# Side-chain swaps in a minibinder against a bacterial DUF3334 protein

The starting design is a 64-residue minibinder that lays a helix, a loop and a strand against its target, a bacterial DUF3334 family protein.

Starting binder: NPDEEVLAEIIKEVNEIAKIVIEEMKDYIRNHPTFKSVTFEIEKQMKSPRTGETRTLIFRWLVQ

Target: MANQTIDQVARLFCQATKKTLDKSTGKSLKYANTLQDIPKVSLKPAVGCFVQFNGDYNGLVIMNFSAGAAMELYRSYMLTMGMPESELANDYTSAEVVDTIGEMTNQIMGRALRMVESNYELSSNMGQPKAIALNSAITLTPESEYQVSRRLSFSLETHRFYMELSLERTEFIAMK

Structure prediction before any mutation:
């Protein structure tokens, strides 16, 4: 198997997602061993969250949650923080749910970038995650053939959600 | 005109979403030396309140 930079980064991003969400939800996140090669990335219904990063390596992450996945994560997160169940929002389109998805993404990406720095001594800075409730997909097509992208699959208990990771094509890790 | 009202609401929603995406893509292009532009598309389904028929609307942007 080729030792590509994106595969190594994706594996750390899977680990970072699990470590972050296990802690914040009190549950055990699972992720697929298979990294799906995708030609382009999309913000997809019901909730998408976009975050870019730049530095020693550059890219973007798009998190995609079904309505059920968004609500499952939101509820688990807020209950773990001590929010009474009677005070929880009931609809994924609420600002509270969308903002929670943004905060979870911020925590995941912060850990992910620190793990890359710890393992490879490469530093990147993230922008502010932007979470959006959607009823349709937004497809992104960059003018470049140098971008490589992977889709990472996760499940908490009942619902799946996805991270689409896109990096500028650099082979700075692949030869290790 | 109820079709026009539905279309106006779709356009309003699309423009609000597009504003966010445009700002993120401008930052992305600024920070990524391999890119000069990004095209993005938003696809919407519009159901006519007059006829009940659904059609697909595609909105496109070029960000540089």
């Amino acid at each position: 198997m080729a030792n590509q930079t994106i595969d190594q980064v994706a594996r750390l991003f899977c680990q970072a997602t699990k470590k972050t969400l296990d802690k914040s939800t009190g549950k055990s996140l699972k992720y697929a061993n298979t990294l799906q090669d995708i030609p382009k990335v999309s913000l997809k219904p019901a909730v998408g969250c976009f975050v870019q990063f730049n530095g020693d390596y550059n890219g973007l992450v798009i998190m995609n949650f079904s309505a059920g996945a968004a609500m499952e994560l939101y509820r688990s997160y807020m209950l773990t923080m001590g929010m009474p169940e009677s005070e929880l929002a009931n609809d994924y389109t609420s600002a509270e749910v969308v903002d929670t998805i943004g905060e979870m993404t911020n925590q995941i990406m912060g850990r992910a970038l620190r793990m890359v720095e710890s393992n490879y001594e490469l530093s990147s800075n993230m922008g502010q995650p932007k979470a959006i409730a959607l009823n349709s997909a937004i497809t992104l097509t960059p003018e470049s053939e140098y971008q490589v992208s992977r889709r990472l699959s996760f499940s908490l208990e009942t619902h799946r959600f996805y991270m689409e990771l896109s990096l500028e094509r650099t082979e700075f890790i692949a030869m290790k | 005109n109820p079709d026009e009202e539905v279309l106006a609401e779709i356009i309003k929603e699309v423009n609000e979403i597009a504003k966010i995406v445009i700002e993120e893509m401008k930052d992305y292009i600024r920070n990524h030396p391999t890119f000069k532009s990004v095209t993005f598309e938003i696809e919407k389904q519009m159901k006519s309140p007059r006829t009940g028929e659904t059609r697909t609307l595609i909105f496109r942007w070029l960000v540089q």

Every structure and binding outcome described here comes from computational prediction, not measurement.

Along the binder's helix, Ile17, Ile20, Met25 and Tyr28 cover a largely nonpolar target surface that includes Phe50, Leu60, Ile132, Leu134 and Leu140. In the loop, binder His32 reaches target Glu168, and binder Phe35 rests on target Pro142. The strand then pairs, backbone to backbone, with target Thr139, Thr141 and Glu143.

Each mutant is made from and compared with the baseline, the best design so far. All swaps are in the binder.

## 1. Val38Asn

Val38Asn is computed to be unfavorable. The valine sits on the strand against target Pro142, and with asparagine the binder cannot be placed reliably. A polar amide probably suits the proline ring poorly, and asparagine is also a weaker strand former.

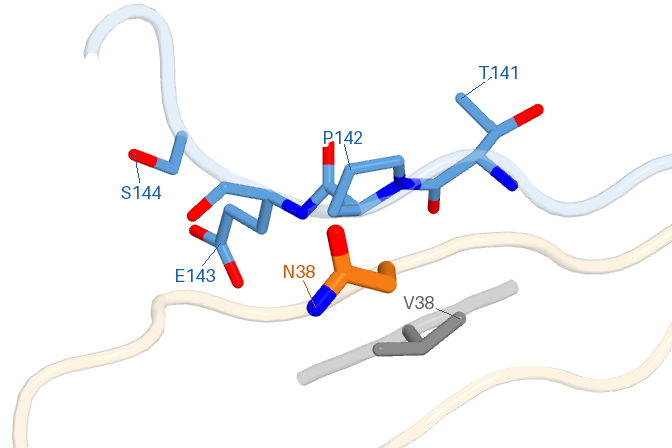
Val38Asn, laid onto the earlier pose, with the old side chain gray, the new one orange and target Thr141, Pro142, Glu143 and Ser144 blue. Throughout, dashed lines are the polar contacts of just the one model drawn; the text goes by what most predictions agree on, which may be fewer bonds.

## 2. Glu43Asp

Glu43Asp is predicted to be neutral and is not kept. This strand position gives up a backbone hydrogen bond to target Ser136, and binder His32 loses its bond to target Glu168. Neither appears essential here.

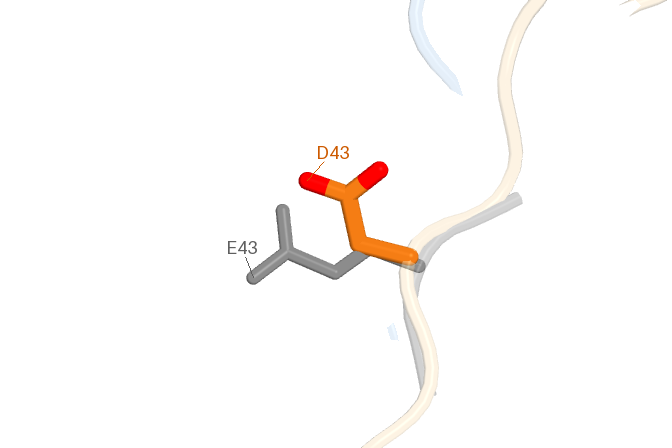
Glu43Asp, with no target residue near enough to draw.

## 3. Lys44Glu

With Lys44Glu, the modelled interface is about as good as before, and the baseline stays. The strand's lysine hydrogen-bonds to target Asn135, whereas glutamate bonds to neighboring Ser136. Tolerating the reversal suggests that charge matters little here.

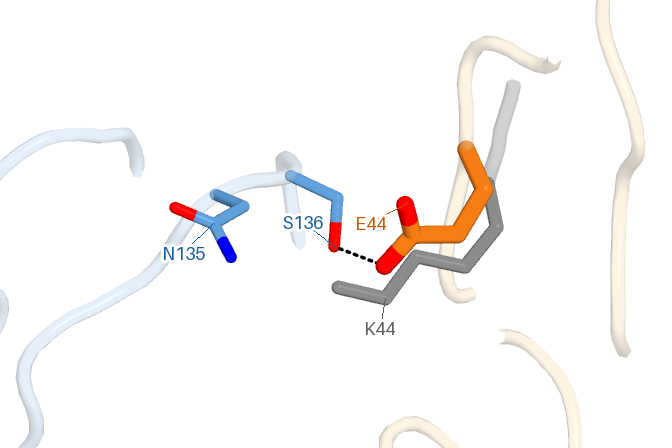
Lys44Glu beside target Asn135 and Ser136.

## 4. Pro33Ile and Phe40Asn

Together, Pro33Ile and Phe40Asn are expected to hurt. The loop proline has no consistent target contact, but the strand phenylalanine lies on target Ile138 and Leu140. The mutant has no dependable placement, which could reflect lost nonpolar contact, a looser loop or both.

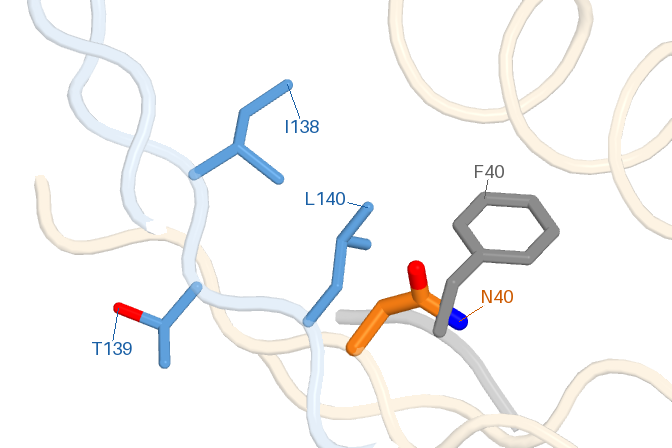
Phe40Asn near target Ile138, Thr139 and Leu140.

## 5. Phe40Ser and Glu41Phe

The modelled interface deteriorates with Phe40Ser and Glu41Phe, and again no clear binding mode emerges. Side chains alternate sides along a strand, so a ring at position 41, whose backbone pairs with target Thr139, probably cannot replace the one removed from position 40.

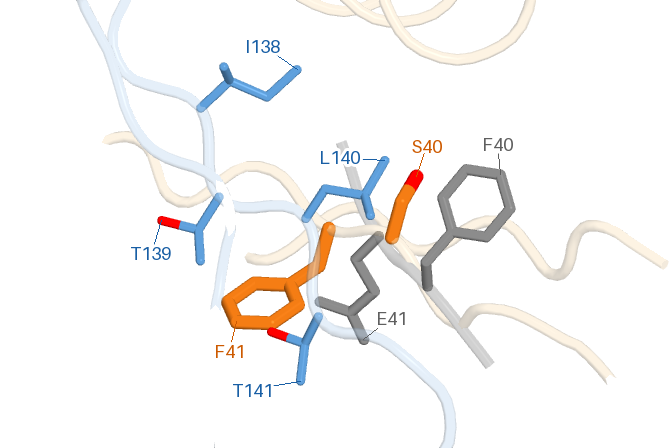
Phe40Ser and Glu41Phe along target Ile138 to Thr141.

## 6. Phe40Ile

Phe40Ile is predicted to be beneficial and becomes the baseline. Isoleucine keeps the contact with target Leu140 but gives up Ile138. Binder Lys36 and Glu43 gain backbone pairing with target Glu143 and Ala137, and binder Val38 reaches target Leu140. A smaller, beta-branched side chain plausibly lets the strand pair over a longer stretch, outweighing some lost helix contacts.

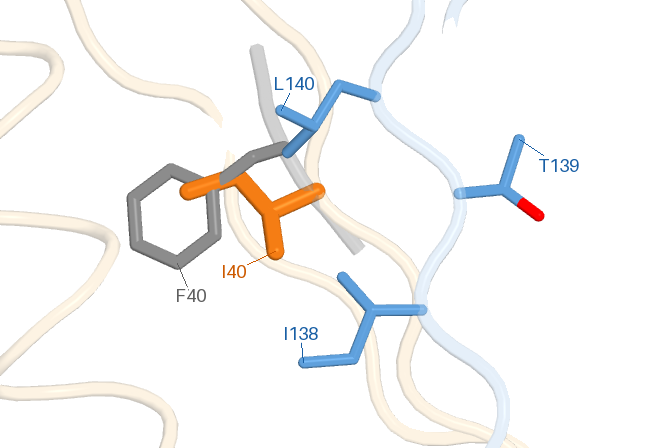
Phe40Ile facing target Ile138, Thr139 and Leu140.

## 7. Thr34Leu and Ile40Phe

Combining Thr34Leu with Ile40Phe is expected to reduce affinity. In the loop, leucine still touches target Tyr146 but cannot make threonine's hydrogen bond to target Glu168. Phenylalanine still meets target Leu140, yet it undoes the previous swap, which alone might explain the decline.

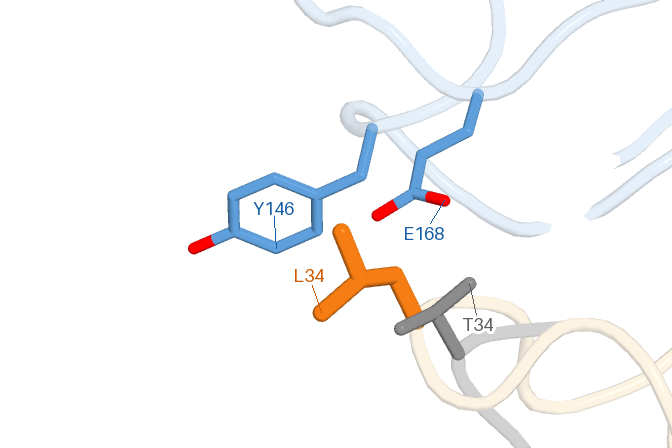
Thr34Leu beside target Tyr146 and Glu168.

## 8. Lys44His

Lys44His makes little computed difference and is not adopted. Histidine retains the hydrogen bond that lysine now makes to target Ser136 but loses the one to Asn135. Gains and losses elsewhere seem to cancel.

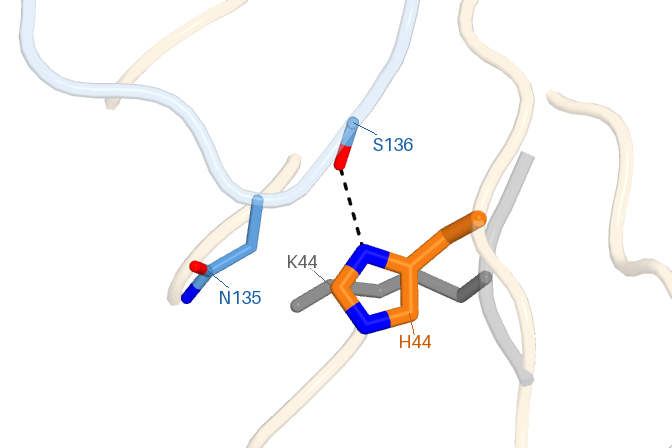
Lys44His near target Asn135 and Ser136.

## 9. Lys44Thr

Lys44Thr is predicted to be neutral, so lysine stays. Threonine also bonds to target Ser136 without engaging Asn135. This end of the strand apparently accepts polar side chains of quite different sizes.

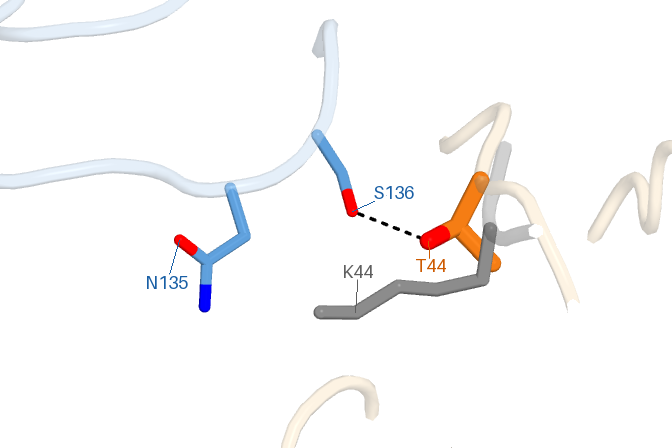
Lys44Thr next to target Asn135 and Ser136.

## 10. Met25Leu and Glu41Leu

The pair Met25Leu and Glu41Leu is computed to be unfavorable. On the helix, methionine rests against target Phe50, while leucine only grazes target Leu140. Position 41 keeps its backbone bond to target Thr139. Methionine's longer reach may matter, although the swaps cannot be separated.

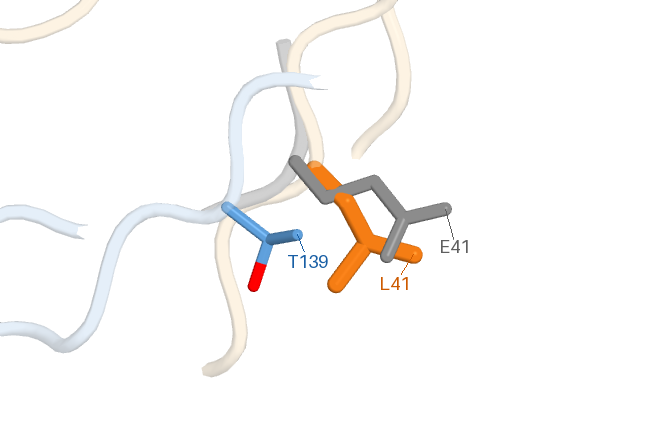
Glu41Leu across from target Thr139.

## 11. Asn31Ser and Glu41Ile

Asn31Ser with Glu41Ile is predicted to be deleterious. Both residues at helix position 31 merely brush target Gln52 and Asn54, and position 41 stays paired, so local contacts explain little. Elsewhere, binder Glu24 and Asp27 lose hydrogen bonds to target Gln52, which may contribute.

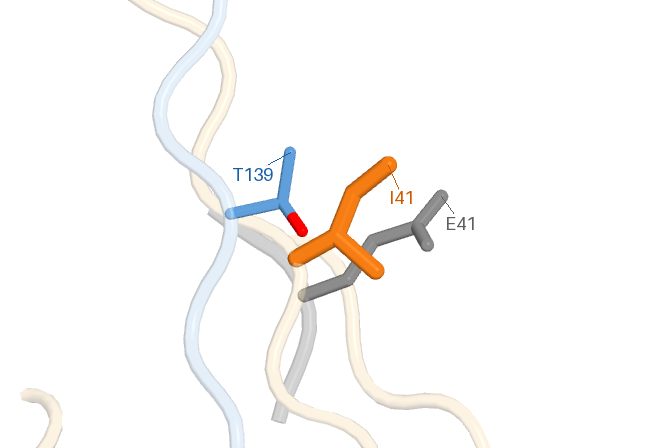
Glu41Ile beside target Thr139.

## 12. Thr34Ala, Glu41Asp and Lys44Leu

With Thr34Ala, Glu41Asp and Lys44Leu, the modelled interface deteriorates. Position 34 loses hydrogen bonds to target Ser144 and Glu168, and position 44 loses those to target Asn135 and Ser136. Aspartate preserves the backbone pairing but generally favors strands less than glutamate. Any of these could be responsible.

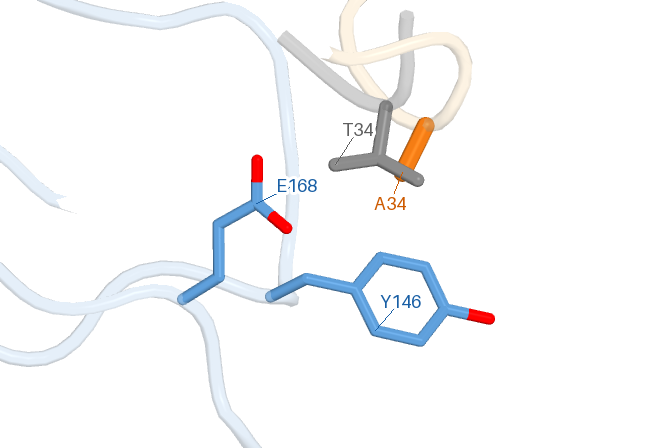
Thr34Ala near target Tyr146 and Glu168.

## 13. Phe35Tyr

Phe35Tyr is expected neither to help nor to hurt, and is not kept. The ring stays on target Pro142 and Gln147, adding contact with Ser144 and a hydrogen bond to Gln147. That bond may only repay the cost of taking the hydroxyl out of water.

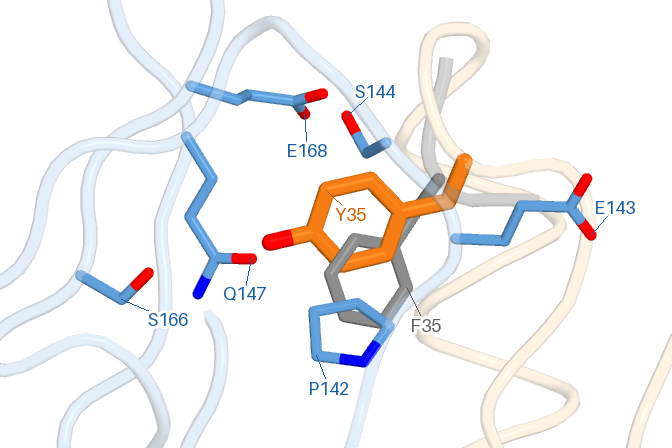
Phe35Tyr among target Pro142, Glu143, Ser144, Gln147, Ser166 and Glu168.

## 14. Asp27His, Tyr28Gln and Lys44Leu

Asp27His, Tyr28Gln and Lys44Leu are together computed to be strongly unfavorable, leaving no trustworthy pose. In the baseline, binder Asp27 bonds to target Gln52, the tyrosine covers target Gln52, Gly59 and Leu60, and the lysine bonds to target Asn135 and Ser136. Removing the broad aromatic surface is a plausible cause, though it is not tested alone.

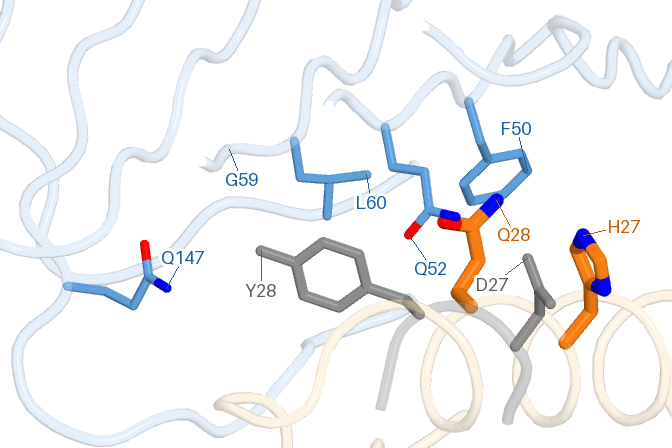
Asp27His and Tyr28Gln with target Phe50, Gln52, Gly59, Leu60 and Gln147.

## 15. Ile17Leu and Phe35Val

The modelled interface improves greatly with Ile17Leu and Phe35Val, and both enter the baseline. Where isoleucine only skims the surface, leucine settles onto target Leu134 and Ile138. Binder Val21 and Met25 also gain contact with target Ile138 and Leu140, respectively. In the loop, valine makes only faint contact where phenylalanine lay on target Pro142 and Gln147. Leucine's shape, a less bulky loop or both may seat the helix better.

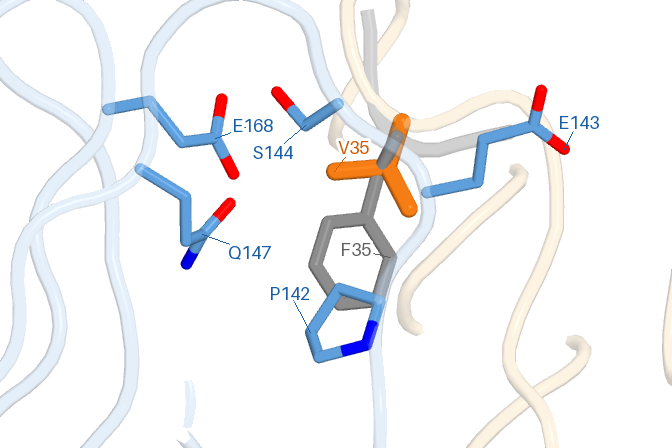
Phe35Val near target Pro142, Glu143, Ser144, Gln147 and Glu168.

## 16. Asn31Gln, His32Lys and Val35Gln

Asn31Gln, His32Lys and Val35Gln are expected to reduce affinity sharply. New hydrogen bonds form to target Asn54 and Gln147, but position 31 loses target Gln52, position 32 loses target Glu168, and binder Lys36 unpairs from target Glu143. The longer, flexible side chains may gain their contacts at the strand's expense.

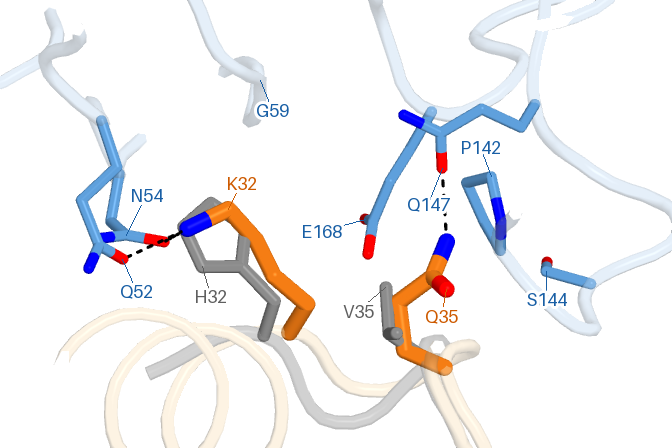
His32Lys and Val35Gln with target Gln52, Asn54, Gly59, Pro142, Ser144, Gln147 and Glu168.

## 17. Glu13His, Glu24Leu and Asp27His

The helix swaps Glu13His, Glu24Leu and Asp27His are computed to be favorable, and all are carried forward. Position 13 loses its marginal contact with target Asn135. Leucine lies on target Phe50 and Lys130 as glutamate did, and binder His27 preserves the bond to target Gln52. A nonpolar side chain probably suits the target's ring better than a carboxylate, though shedding negative charge could also contribute. His27 is thus tolerated here, which strengthens the suspicion about Tyr28Gln in mutant 14.

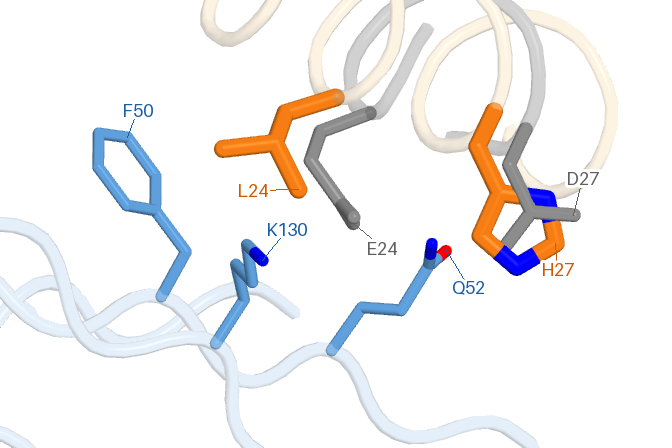
Glu24Leu and Asp27His beside target Phe50, Gln52 and Lys130.

## 18. Glu43Trp

Glu43Trp is predicted to be deleterious. Tryptophan maintains the backbone pairing with target Ala137, leans on that residue and adds a hydrogen bond to target Thr139. These contacts do not explain the decline.

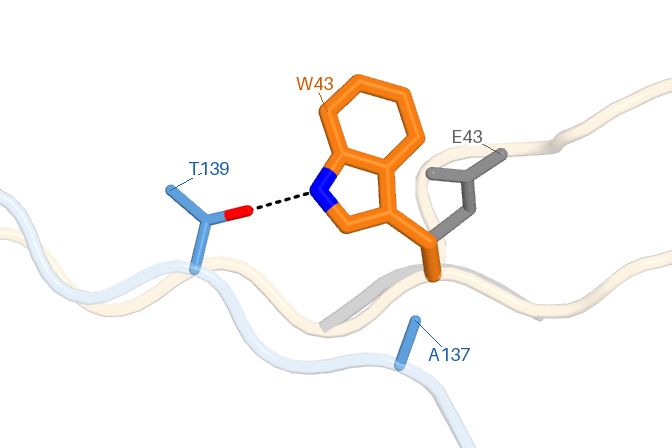
Glu43Trp against target Ala137 and Thr139.

## 19. Val21Phe, Tyr28Glu and Glu43Thr

Val21Phe, Tyr28Glu and Glu43Thr are expected to hurt severely. From the helix, phenylalanine reaches target Leu43, Ile132, Leu134 and Ile138, a patch valine scarcely meets. However, position 28 trades target Leu60 and Gln147 for contact with Gln52, and threonine loses the pairing with target Ala137. Those losses may dominate, or the new ring may crowd the interface.

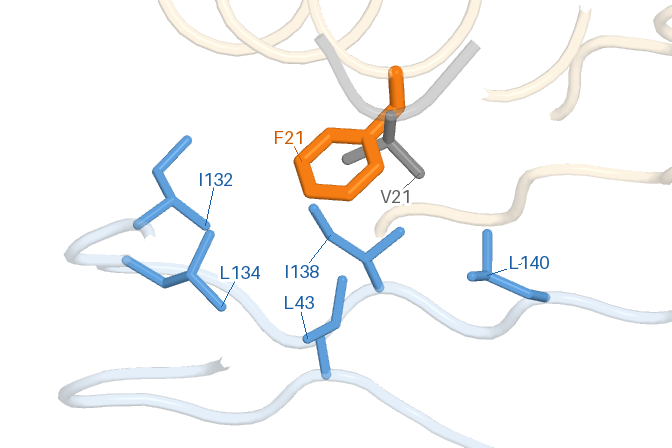
Val21Phe among target Leu43, Ile132, Leu134, Ile138 and Leu140.

## The best design

Mutant 17 is the best overall and is predicted to be far better than the start. It carries Glu13His, Ile17Leu, Glu24Leu, Asp27His, Phe35Val and Phe40Ile.

Final binder: NPDEEVLAEIIKHVNELAKIVIELMKHYIRNHPTVKSVTIEIEKQMKSPRTGETRTLIFRWLVQ

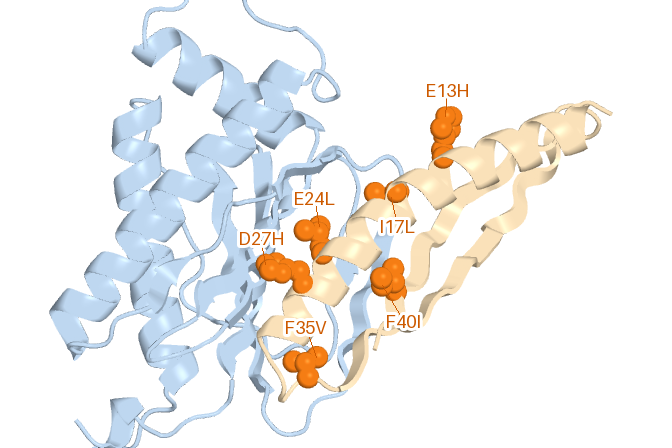
The final complex, with the target pale blue, the binder pale orange and side chains that differ from the start as orange spheres.

## What this target wants from a binder

The predictions favor a binder strand, positions 36 to 43, whose backbone pairs along target Ala137 to Glu143. Binder Val38 and Ile40 supply compact, beta-branched, nonpolar side chains against target Leu140 and Pro142, and Phe40Ile is the only gain traced to a single swap. Every mutant with a polar residue at either position fares worse. So does every mutant replacing binder Glu41, though always alongside other swaps.

On the helix, they favor nonpolar Leu17, Ile20, Leu24 and Met25 over target Ile138, Ile132, Phe50 and Leu140, with aromatic Tyr28 on target Leu60. Toward the loop, binder His27, Asn31 and His32 offer hydrogen bonds around target Gln52 and Asn54, and binder Thr34 bonds to target Ser144 and Gln147. These preferences rest on contacts and combined swaps, so they are less certain. Position 35 needs no aromatic ring, and position 44 accepts several polar residues.

The predictions argue against polar swaps at 38 and 40, tryptophan at 43, and combinations that remove Tyr28 or put long, flexible side chains at 31, 32 and 35. Added contacts alone are a poor guide, since several mutants gain them with no predicted benefit.